# Antibody recognition of a Dabb family protein

The target is a Dabb family protein from an Actinomycetota bacterium.

Target sequence: MIHHVVLFSWKSPMSAEDVAAVGRALDGMVAGMPYVRSYHHGIDAGLKESGNADYGIVATFDNADDWRKYDTDEVHNKVRAEVIAPIVGARTVIQFSS

Starting antibody Fv, with heavy (HC) and light (LC) chains each numbered sequentially: VH: QVQLVQSGGEVKKPGASVKVSCKASGYDLGLRNYSWVRQAPGQGLEWMGWIHASSGETNYEQKFQGRVTMTTDTSTGTAYMELRSLTSDDTAVYYCARYVIELGPSGPLTFTLVWGQGTTVTVSS VL: DIQLTQSPDSLAVSLGERATINCKSSQSLLDDWLNLHLLAWYQQKPGQPPKLLIYWADKRESGVPDRFSGSGSGTDFTLTISSLQAEDVAVYYCQQSVDVPYTFGGGTKVDIK

Structure prediction before any mutation:
């Protein structure tokens, strides 16, 4: 199983409305992707006072081929290019097996 | 279908300012990230700048820096571009553009780059 | 700033024949994060706003006829109209979105011969 984890920090503070719009775009994207086993995302829970990223995505795939379908999906790349890229300041990503 | 509706054409004297509005007519899921592009008579397209409505961050082409202000009003879904200290070289059609992001009833997320109809600004003495 | 040079400035092509438009960038348009070439092609007819034809160098926008195709990588890009139609008479522009300012090419006017 492949775990795909992405952490974002925004360029500037985001309103709750604008963060919710990011979440809706991700939900709409994933609705068309039956090969995604699980997909979770949200704002930092605030459990530490500082040092955390602002937003996280945790997704799982049966195998690397399914992850590549996700990575190359045209809607996924439009969300990255048109929704995420304009507002992200820093991004960290990992894919690991378990 | 969301459309971008721009304010009407304007005639201005040199030294004046113009403020063009761009309103989304409908609902979509998108962040309100607007680009402004102009086109002088018989000339090509010229990128002026963009604004991220969510952060208020702007980025202006260098030749407009100091003369242009781009803003948004989130309560009305309207973007604005104000150009100050007008000269005859600013005579152009001014366009706004952004992506409209929609979720259909059956689920596919769609992206459409939508342009406003254009606003003609004429600067003459 | 990234400069885009289009060629030719104008082009006359017989109905049903192939039209080829080139766009050359002063630097690579590959975005490392997206792993995509951030080049778009627009069609503009008199009195109308531009219409997006191609994005990411080679992806056709929804509703754009199959006769339009984009190709290229790095710094060299091409818009091809495989069989020119009367409604294709327009000015065509390339635009990059790698770095601000998001510059346009100078345009290529396409006419029927």
């Amino acid at each position: 199983m492949i775990h795909h984890v992405v952490l974002f920090s925004w360029k500037s503070p985001m309103s709750a409305e604008d963060v919710a719009a990011v979440g809706r775009a991700l939900d709409g994207m994933v609705a068309g992707m039956p090969y995604v086993r699980s997909y979770h995302h949200g704002i930092d829970a605030g459990l530490k006072e500082s040092g955390n990223a602002d937003y996280g995505i945790v997704a799982t795939f049966d195998n690397a081929d399914d992850w590549r379908k996700y990575d190359t999906d045209e809607v996924h790349n439009k969300v990255r290019a048109e929704v995420i890229a304009p507002i992200v300041g820093a991004r960290t990503v990992i894919q690991f097996s378990s | 279908q969301v459309q971008l509706v721009q304010s009407g054409g304007e005639v201005k004297k040199p030294g004046a300012s113009v403020k063009v509005s761009c309103k989304a007519s409908g609902y979509d899921l998108g962040l309100r990230n607007y680009s402004w592009v102009r086109q002088a008579p018989g000339q090509g397209l010229e990128w002026m700048g963009w604004i991220h409505a969510s952060s208020g961050e702007t980025n202006y082409e260098q030749k407009f820096q100091g003369r242009v202000t781009m803003t948004t009003d989130t309560s009305t879904g309207t973007a604005y571009m104000e150009l100050r200290s007008l000269t005859s070289d600013d005579t152009a059609v001014y366009y706004c553009a952004r992506y409209v992001i929609e979720l259909g009833p059956s689920g596919p997320l769609t992206f459409t780059l939508v342009w406003g109809q254009g606003t003609t600004v004429t600067v003459s003495s | 700033d990234i400069q885009l040079t289009q060629s030719p400035d104008s082009l006359a092509v017989s109905l049903g024949e192939r039209a080829t438009i080139n766009c050359k960038s002063s630097q690579s348009l590959l975005d490392d994060w997206l792993n995509l070439h951030l080049l778009a092609w627009y069609q503009q007819k008199p009195g109308q706003p531009p219409k997006l034809l191609i994005y990411w160098a080679d992806k056709r926008e929804s509703g754009v006829p199959d006769r339009f195709s984009g190709s290229g990588s790095g710094t060299d890009f091409t818009l091809t109209i495989s069989s020119l139609q009367a409604e294709d008479v327009a000015v065509y522009y390339c635009q990059q979105s790698v770095d601000v300012p998001y510059t346009f090419g100078g345009g290529t006017k396409v006419d029927i011969k």

All structures and binding effects described here are computed, and none has been tested by experiment.

## 1. HC position 31

The first mutant swaps L to K at HC position 31 in CDR-H1, where leucine rests against target D18, V83 and I87. Compared with the reference, the best design so far and initially the starting antibody, it is predicted to bind more weakly and is set aside.

Lysine finds no steady partner, and LC W33 loses target I84. Despite the nearby aspartate, this largely nonpolar patch probably suits a hydrocarbon side chain better than a charge.

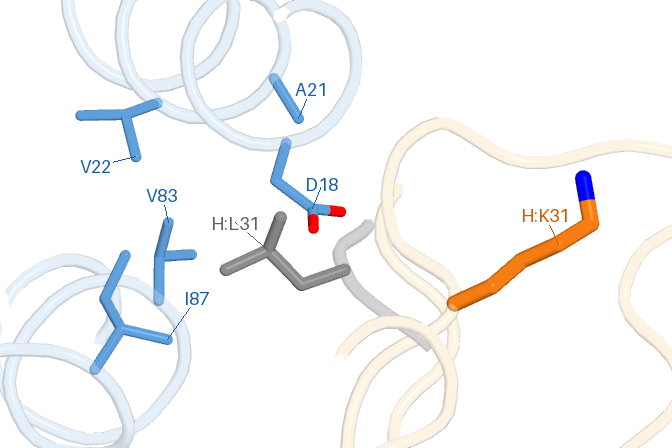
L to K at HC position 31, with the old side chain in gray, the new one in orange, and target D18, A21, V22, V83 and I87 in blue. Here and below, any dashes link polar atoms that lie close in one sampled model; the text counts only contacts that most of the models share.

## 2. HC position 29

This mutant swaps L to M at HC position 29, a CDR-H1 residue lying against target R24. According to the model, binding is essentially unaffected, so leucine stays.

Methionine keeps the contact, suggesting that either nonpolar chain can lie along the arginine. HC H52 gains a hydrogen bond to target D18, while HC R32 comes near the like charge of target R24, and these changes may offset each other.

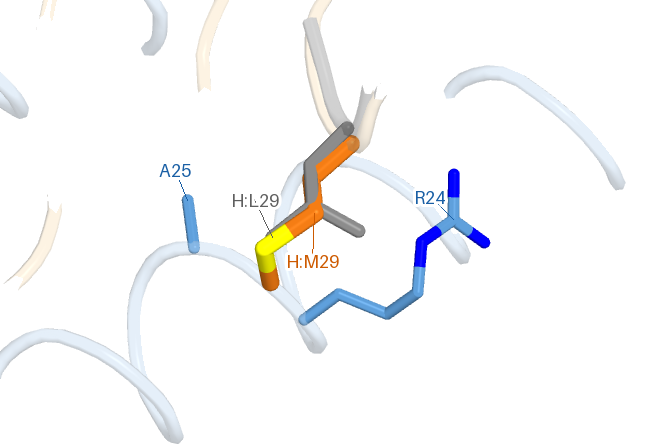
L to M at HC position 29, beside target R24 and A25.

## 3. HC positions 55 and 109

The swaps are S to W at HC position 55 and L to I at HC position 109. The CDR-H2 serine has no steady partner, while the CDR-H3 leucine nestles among target A25, G28, M29 and V75. The mutant is expected to stick less well than the reference and is dropped.

Tryptophan reaches target K11, S12 and I87, but isoleucine retains only A25 and G28. Also lost are the HC E57 salt bridge to target K11, the HC L31 contact with target D18 and the LC W33 contact with target I84. Isoleucine's branching near the backbone may fit poorly, or tryptophan may displace its neighbors.

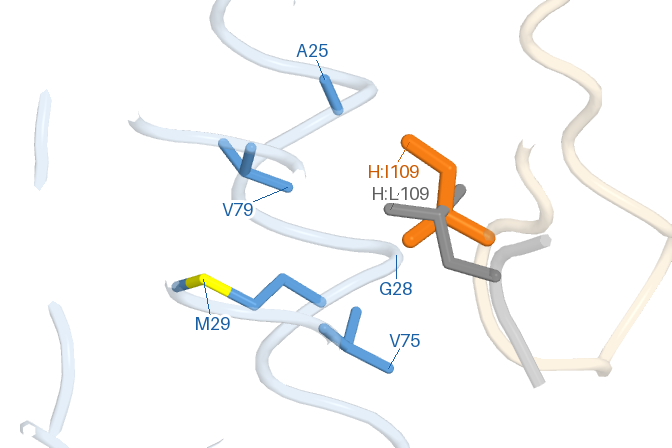
L to I at HC position 109, with target A25, G28, M29, V75 and V79.

## 4. HC positions 31 and 99

Here L to Y at HC position 31 accompanies Y to N at HC position 99. The leucine touches target D18, V83 and I87, and the CDR-H3 tyrosine leans on target E82. Against the reference, predicted binding is weaker, and neither swap is kept.

HC Y31 touches only target P86, while HC N99 hydrogen-bonds to E82. HC L29 and LC Y55 gain hydrogen bonds to target R24 and K78, respectively, but LC W33 stops lying against target R80. The added polar bonds apparently fail to repay the lost packing.

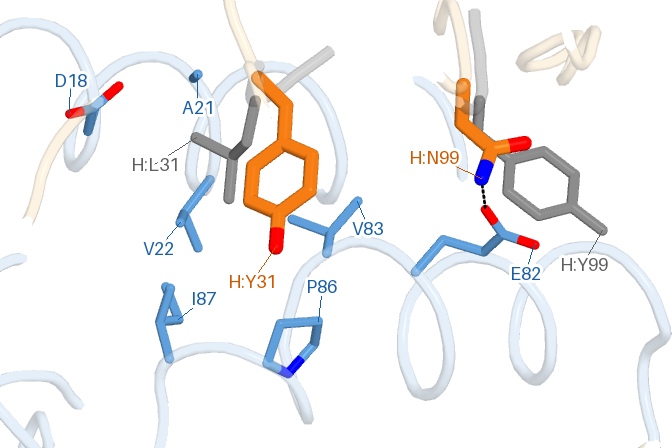
L to Y at HC position 31 and Y to N at HC position 99, with target D18, E82, V83, P86 and I87.

## 5. LC positions 33 and 56

This mutant swaps W to Y at both LC positions 33 and 56. In CDR-L1, W33 covers target R80, I84, A85 and R91 and forms a backbone hydrogen bond with R80. In CDR-L2, W56 meets target N77 and K78. The model leaves binding about the same, and the reference stands.

LC Y33 keeps only the hydrogen bond, LC Y56 touches target K78 and A81, and HC F111 gains target V83. The new contacts may compensate for the smaller rings.

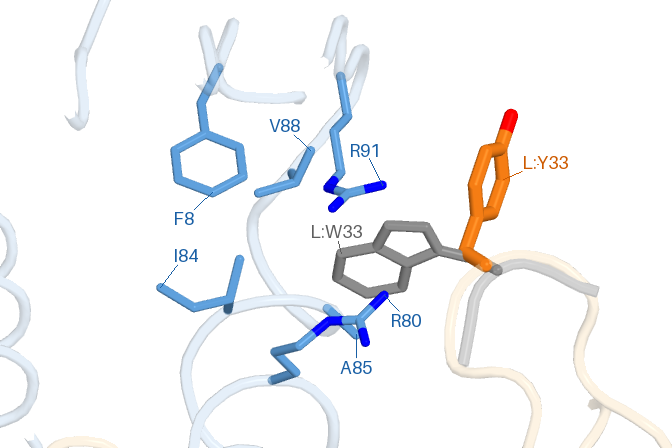
W to Y at LC position 33, near target R80, I84, A85 and R91.

## 6. HC position 32 and LC position 34

The swaps are R to G at HC position 32, which forms a salt bridge with target E17, and L to Y at LC position 34, which contacts target R80 and A81. The mutant is predicted to stick about as well as the reference and is not adopted.

Tyrosine preserves both contacts, while glycine merely grazes target E82. HC L29 loses target R24, and HC L31 loses target D18. The salt bridge seems dispensable, perhaps because water competes for it, although the tyrosine could be masking a cost.

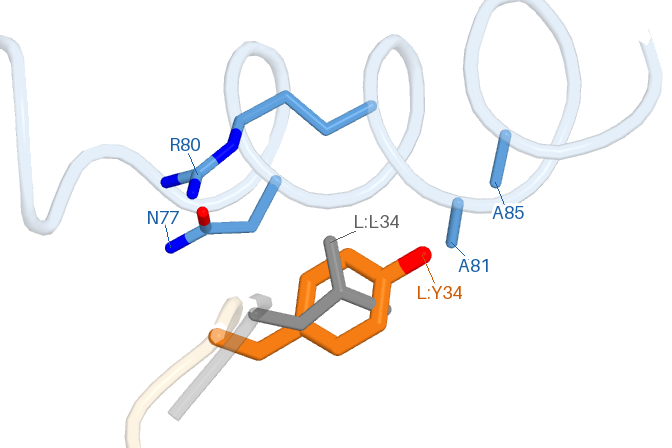
L to Y at LC position 34, with target N77, R80, A81 and A85.

## 7. HC positions 29 and 109

This mutant combines L to F at HC position 29, beside target R24, with L to V at HC position 109, among target A25, G28, M29 and V75. Relative to the reference, its computed binding is far weaker, and it is discarded.

The model cannot place the antibody reliably, so no new contacts can be assigned. Valine may be too short for its hollow, or phenylalanine too bulky for its site.

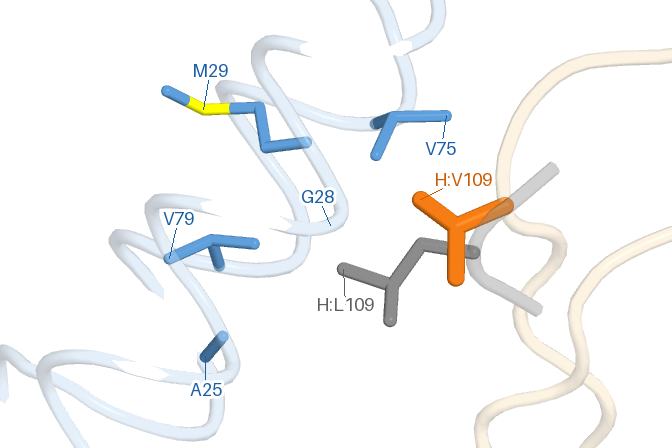
L to V at HC position 109, with target A25, G28, M29, V75 and V79.

## 8. HC positions 53 and 109

The swaps are A to G at HC position 53, a CDR-H2 residue without a steady partner, and L to T at HC position 109, which touches target A25, G28, M29 and V75. According to the model, binding falls sharply, so the reference holds.

Again no dependable complex emerges. Threonine brings a hydroxyl to a nonpolar site, and glycine may loosen its loop. Isoleucine, valine and threonine all branch at the beta carbon, hinting that leucine's reach matters here, though none is tested alone.

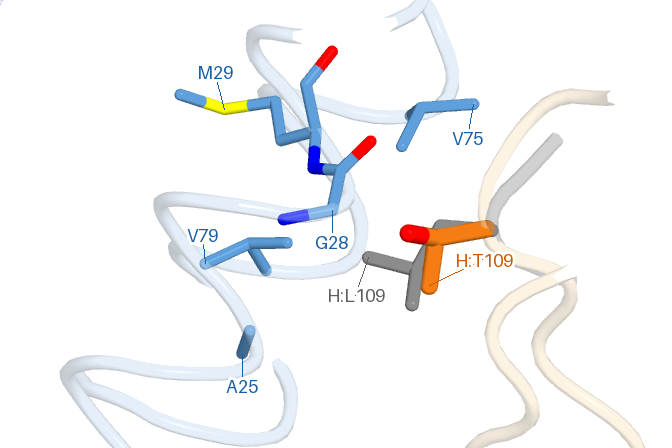
L to T at HC position 109, with target A25, G28, M29, V75 and V79.

## 9. LC positions 34 and 56

Here L to W at LC position 34 joins W to F at LC position 56. The leucine touches target R80 and A81, and the tryptophan touches target N77 and K78. The mutant is expected to stick far less well than the reference and is not retained.

LC W34 adds target A85, and LC F56 trades target K78 for A81. LC W33 gains target V88 but no longer lies against R80 or I84. Since mutants with tyrosine at either position are tolerated, crowding between adjacent tryptophans is plausible, as is a need for a polar group on the ring at LC position 56.

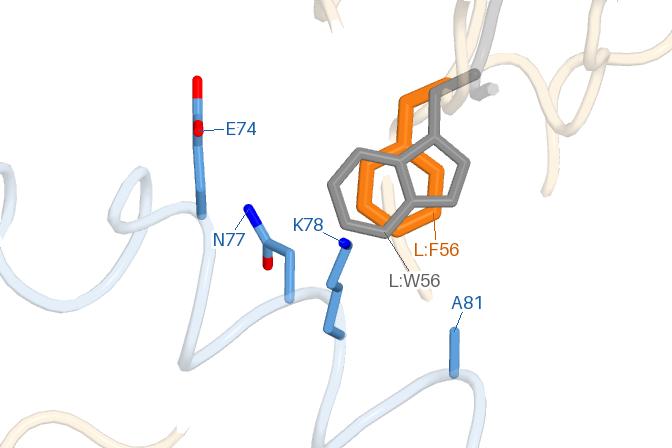
W to F at LC position 56, with target E74, N77, K78 and A81.

## 10. HC position 111

This mutant swaps F to Y at HC position 111, where the CDR-H3 ring sits against target K78, V79 and E82. Compared with the reference, it is predicted to bind much more weakly, so phenylalanine stays.

The model yields no trustworthy binding arrangement. The only addition is a hydroxyl, which suggests that the ring's tip occupies a tight space where a polar group is costly.

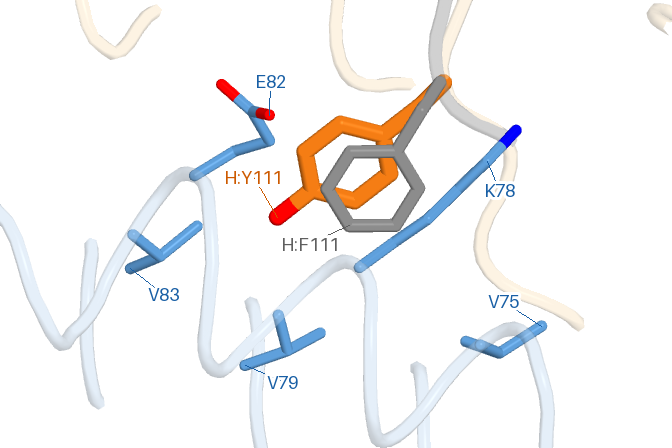
F to Y at HC position 111, among target V75, K78, V79, E82 and V83.

## 11. HC position 57

The swap is E to D at HC position 57, whose CDR-H2 glutamate forms a salt bridge with target K11. The model shows no clear effect on binding, and glutamate remains.

The shorter aspartate hydrogen-bonds to target S12 instead. This target loop seems to accept either polar interaction.

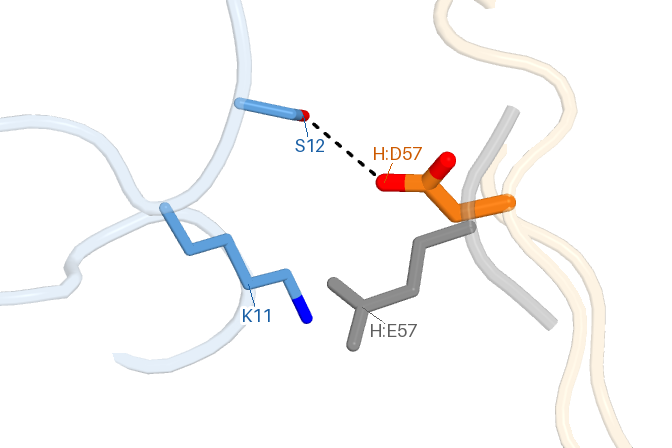
E to D at HC position 57, beside target K11 and S12.

## 12. HC positions 99 and 102

Both swaps fall in CDR-H3: Y to I at HC position 99, which touches target E82, and E to T at HC position 102, which has no steady partner. The mutant is predicted to stick better than the reference and takes its place.

Isoleucine keeps the E82 contact, and threonine remains unpartnered. The gains lie elsewhere: HC L29 forms a backbone hydrogen bond with target R24, HC L31 reaches target P86, and HC H52 hydrogen-bonds to target D18. A smaller side chain or one less negative charge may let the loops settle, but the local contacts do not explain the result or single out either swap.

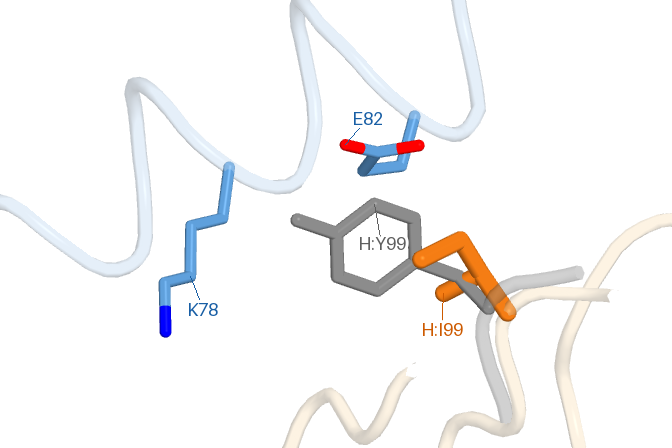
Y to I at HC position 99, with target K78 and E82.

## 13. HC positions 52 and 54

This mutant swaps H to R at HC position 52 and S to Y at HC position 54, both in CDR-H2. In the current reference, each hydrogen-bonds to target D18, and the serine also bonds to target S15. Against that reference, computed binding is tighter, and both swaps are carried forward.

Arginine lies along target D18 and I87 and hydrogen-bonds to the backbone of P86, while tyrosine rests on target E17. HC L29 loses its bond to target R24, and LC W33 loses target I84. Arginine's span from a helix to a neighboring loop may outweigh these losses, though the tyrosine could contribute too.

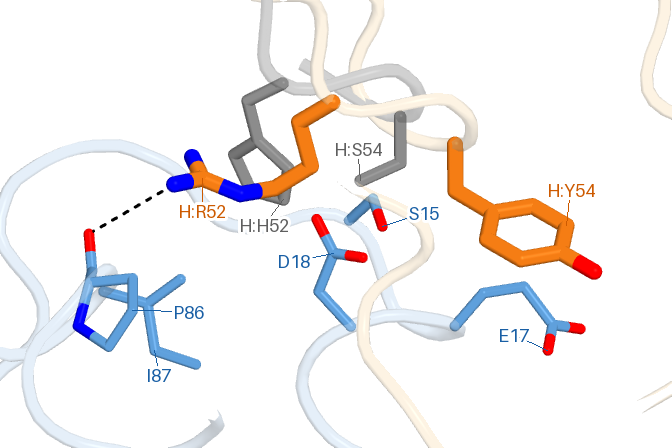
H to R at HC position 52 and S to Y at HC position 54, with target S15, E17, D18, P86 and I87.

## 14. HC position 111

The F to Y swap at HC position 111 returns in the updated reference, where phenylalanine meets target K78, V79 and E82. According to the model, it greatly decreases binding and is again rejected.

This time tyrosine keeps those contacts and hydrogen-bonds to the backbone of target V79, while LC W33 regains target I84. The contacts alone do not explain the loss. The new bond may fail to repay the cost of stripping water from the hydroxyl and fitting it against the helix.

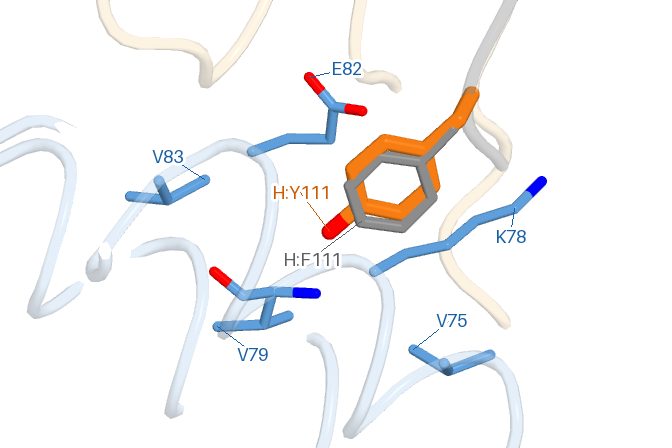
F to Y at HC position 111, with target V75, K78, V79, E82 and V83.

## 15. HC position 33

The swap is N to I at HC position 33, where the CDR-H1 asparagine only brushes target P86. The mutant is expected to stick better than the reference and replaces it.

Isoleucine sits against the proline ring, a nonpolar surface that probably suits it better than an amide. HC R52 now forms a salt bridge with target D18, HC L31 gains target I87, and HC L29 recovers its backbone bond with target R24. One well-matched contact appears to steady several neighbors.

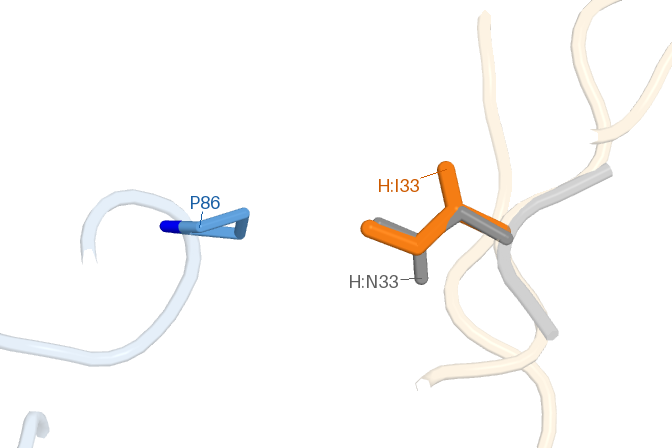
N to I at HC position 33, beside target P86.

## 16. HC position 54

This mutant swaps Y to N at HC position 54, where the ring lies on target E17. It and the reference are predicted to bind about equally, so tyrosine stays.

Asparagine touches target E17 and D18 and hydrogen-bonds to D18. The aromatic ring therefore seems optional, which indirectly points to HC R52 as the more important swap in mutant 13.

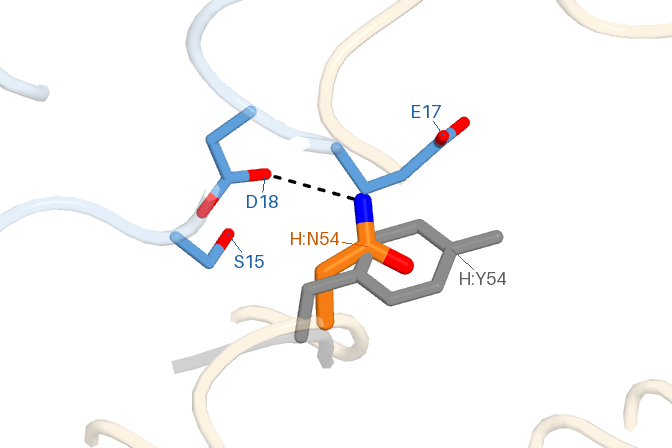
Y to N at HC position 54, with target S15, E17 and D18.

## 17. HC position 30 and LC position 33

The swaps are G to N at HC position 30, which skims target A21 and R24, and W to Y at LC position 33, which covers target R80, I84, A85 and R91. The model predicts a large decrease in binding, and the reference is retained.

Asparagine makes only glancing contacts, now including target E82 and V83. Tyrosine keeps the backbone bond with R80 and loses only I84. LC W56 gains target A81, while HC R52 no longer lies along target D18. Because mutant 5 tolerates LC Y33, suspicion falls on the CDR-H1 glycine, which may supply clearance or a special backbone shape, but the swaps are not separated.

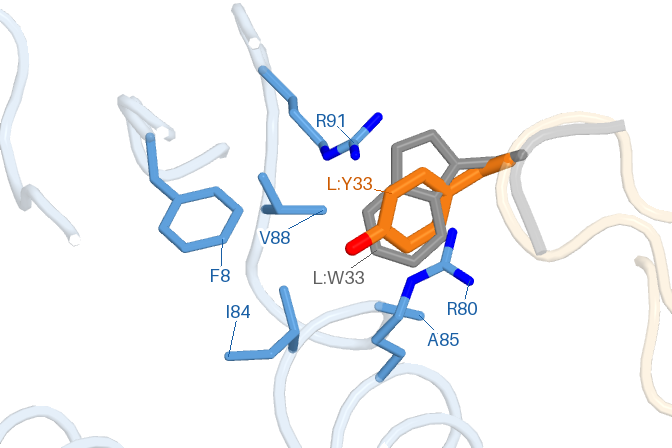
W to Y at LC position 33, with target R80, I84, A85 and R91.

## The resulting design and what the target favors

The best design is mutant 15, whose confidently modeled interface is predicted to bind far better than the start. All its swaps are in the HC: N to I at position 33, H to R at 52, S to Y at 54, Y to I at 99 and E to T at 102.

Final sequence: VH: QVQLVQSGGEVKKPGASVKVSCKASGYDLGLRIYSWVRQAPGQGLEWMGWIRAYSGETNYEQKFQGRVTMTTDTSTGTAYMELRSLTSDDTAVYYCARIVITLGPSGPLTFTLVWGQGTTVTVSS VL: DIQLTQSPDSLAVSLGERATINCKSSQSLLDDWLNLHLLAWYQQKPGQPPKLLIYWADKRESGVPDRFSGSGSGTDFTLTISSLQAEDVAVYYCQQSVDVPYTFGGGTKVDIK

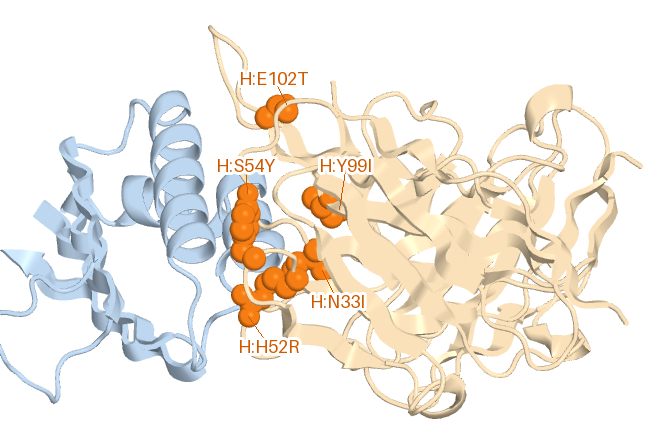
The final complex, with the target in pale blue, the antibody in pale orange and the side chains that differ from the start as orange spheres.

The predictions favor nonpolar side chains of closely matched shape at the core: HC L109 among target A25, G28, M29 and V75, and HC F111 against target K78, V79 and E82. The patch around target V83, P86 and I87 suits aliphatic residues, supplied by HC L31 and I33. Beside it, HC R52 offers a long, positive side chain to target D18. HC I99 and T102 are favored as a pair.

On the LC, W33, L34, Y55 and W56 cover the target surface from E74 to R91, and tyrosine is tolerated at positions 33, 34 and 56 in some combinations. HC positions 29, 54 and 57 also allow some choice of side chain.

The clearest swaps to avoid are tyrosine at HC position 111 and lysine at HC position 31. Paired swaps also caution against beta-branched residues at HC position 109, tyrosine at HC position 31 with asparagine at 99, replacing HC G30, and combining LC W34 with F56. Across these models, an extra hydrogen bond is a poor substitute for a well-fitting nonpolar contact.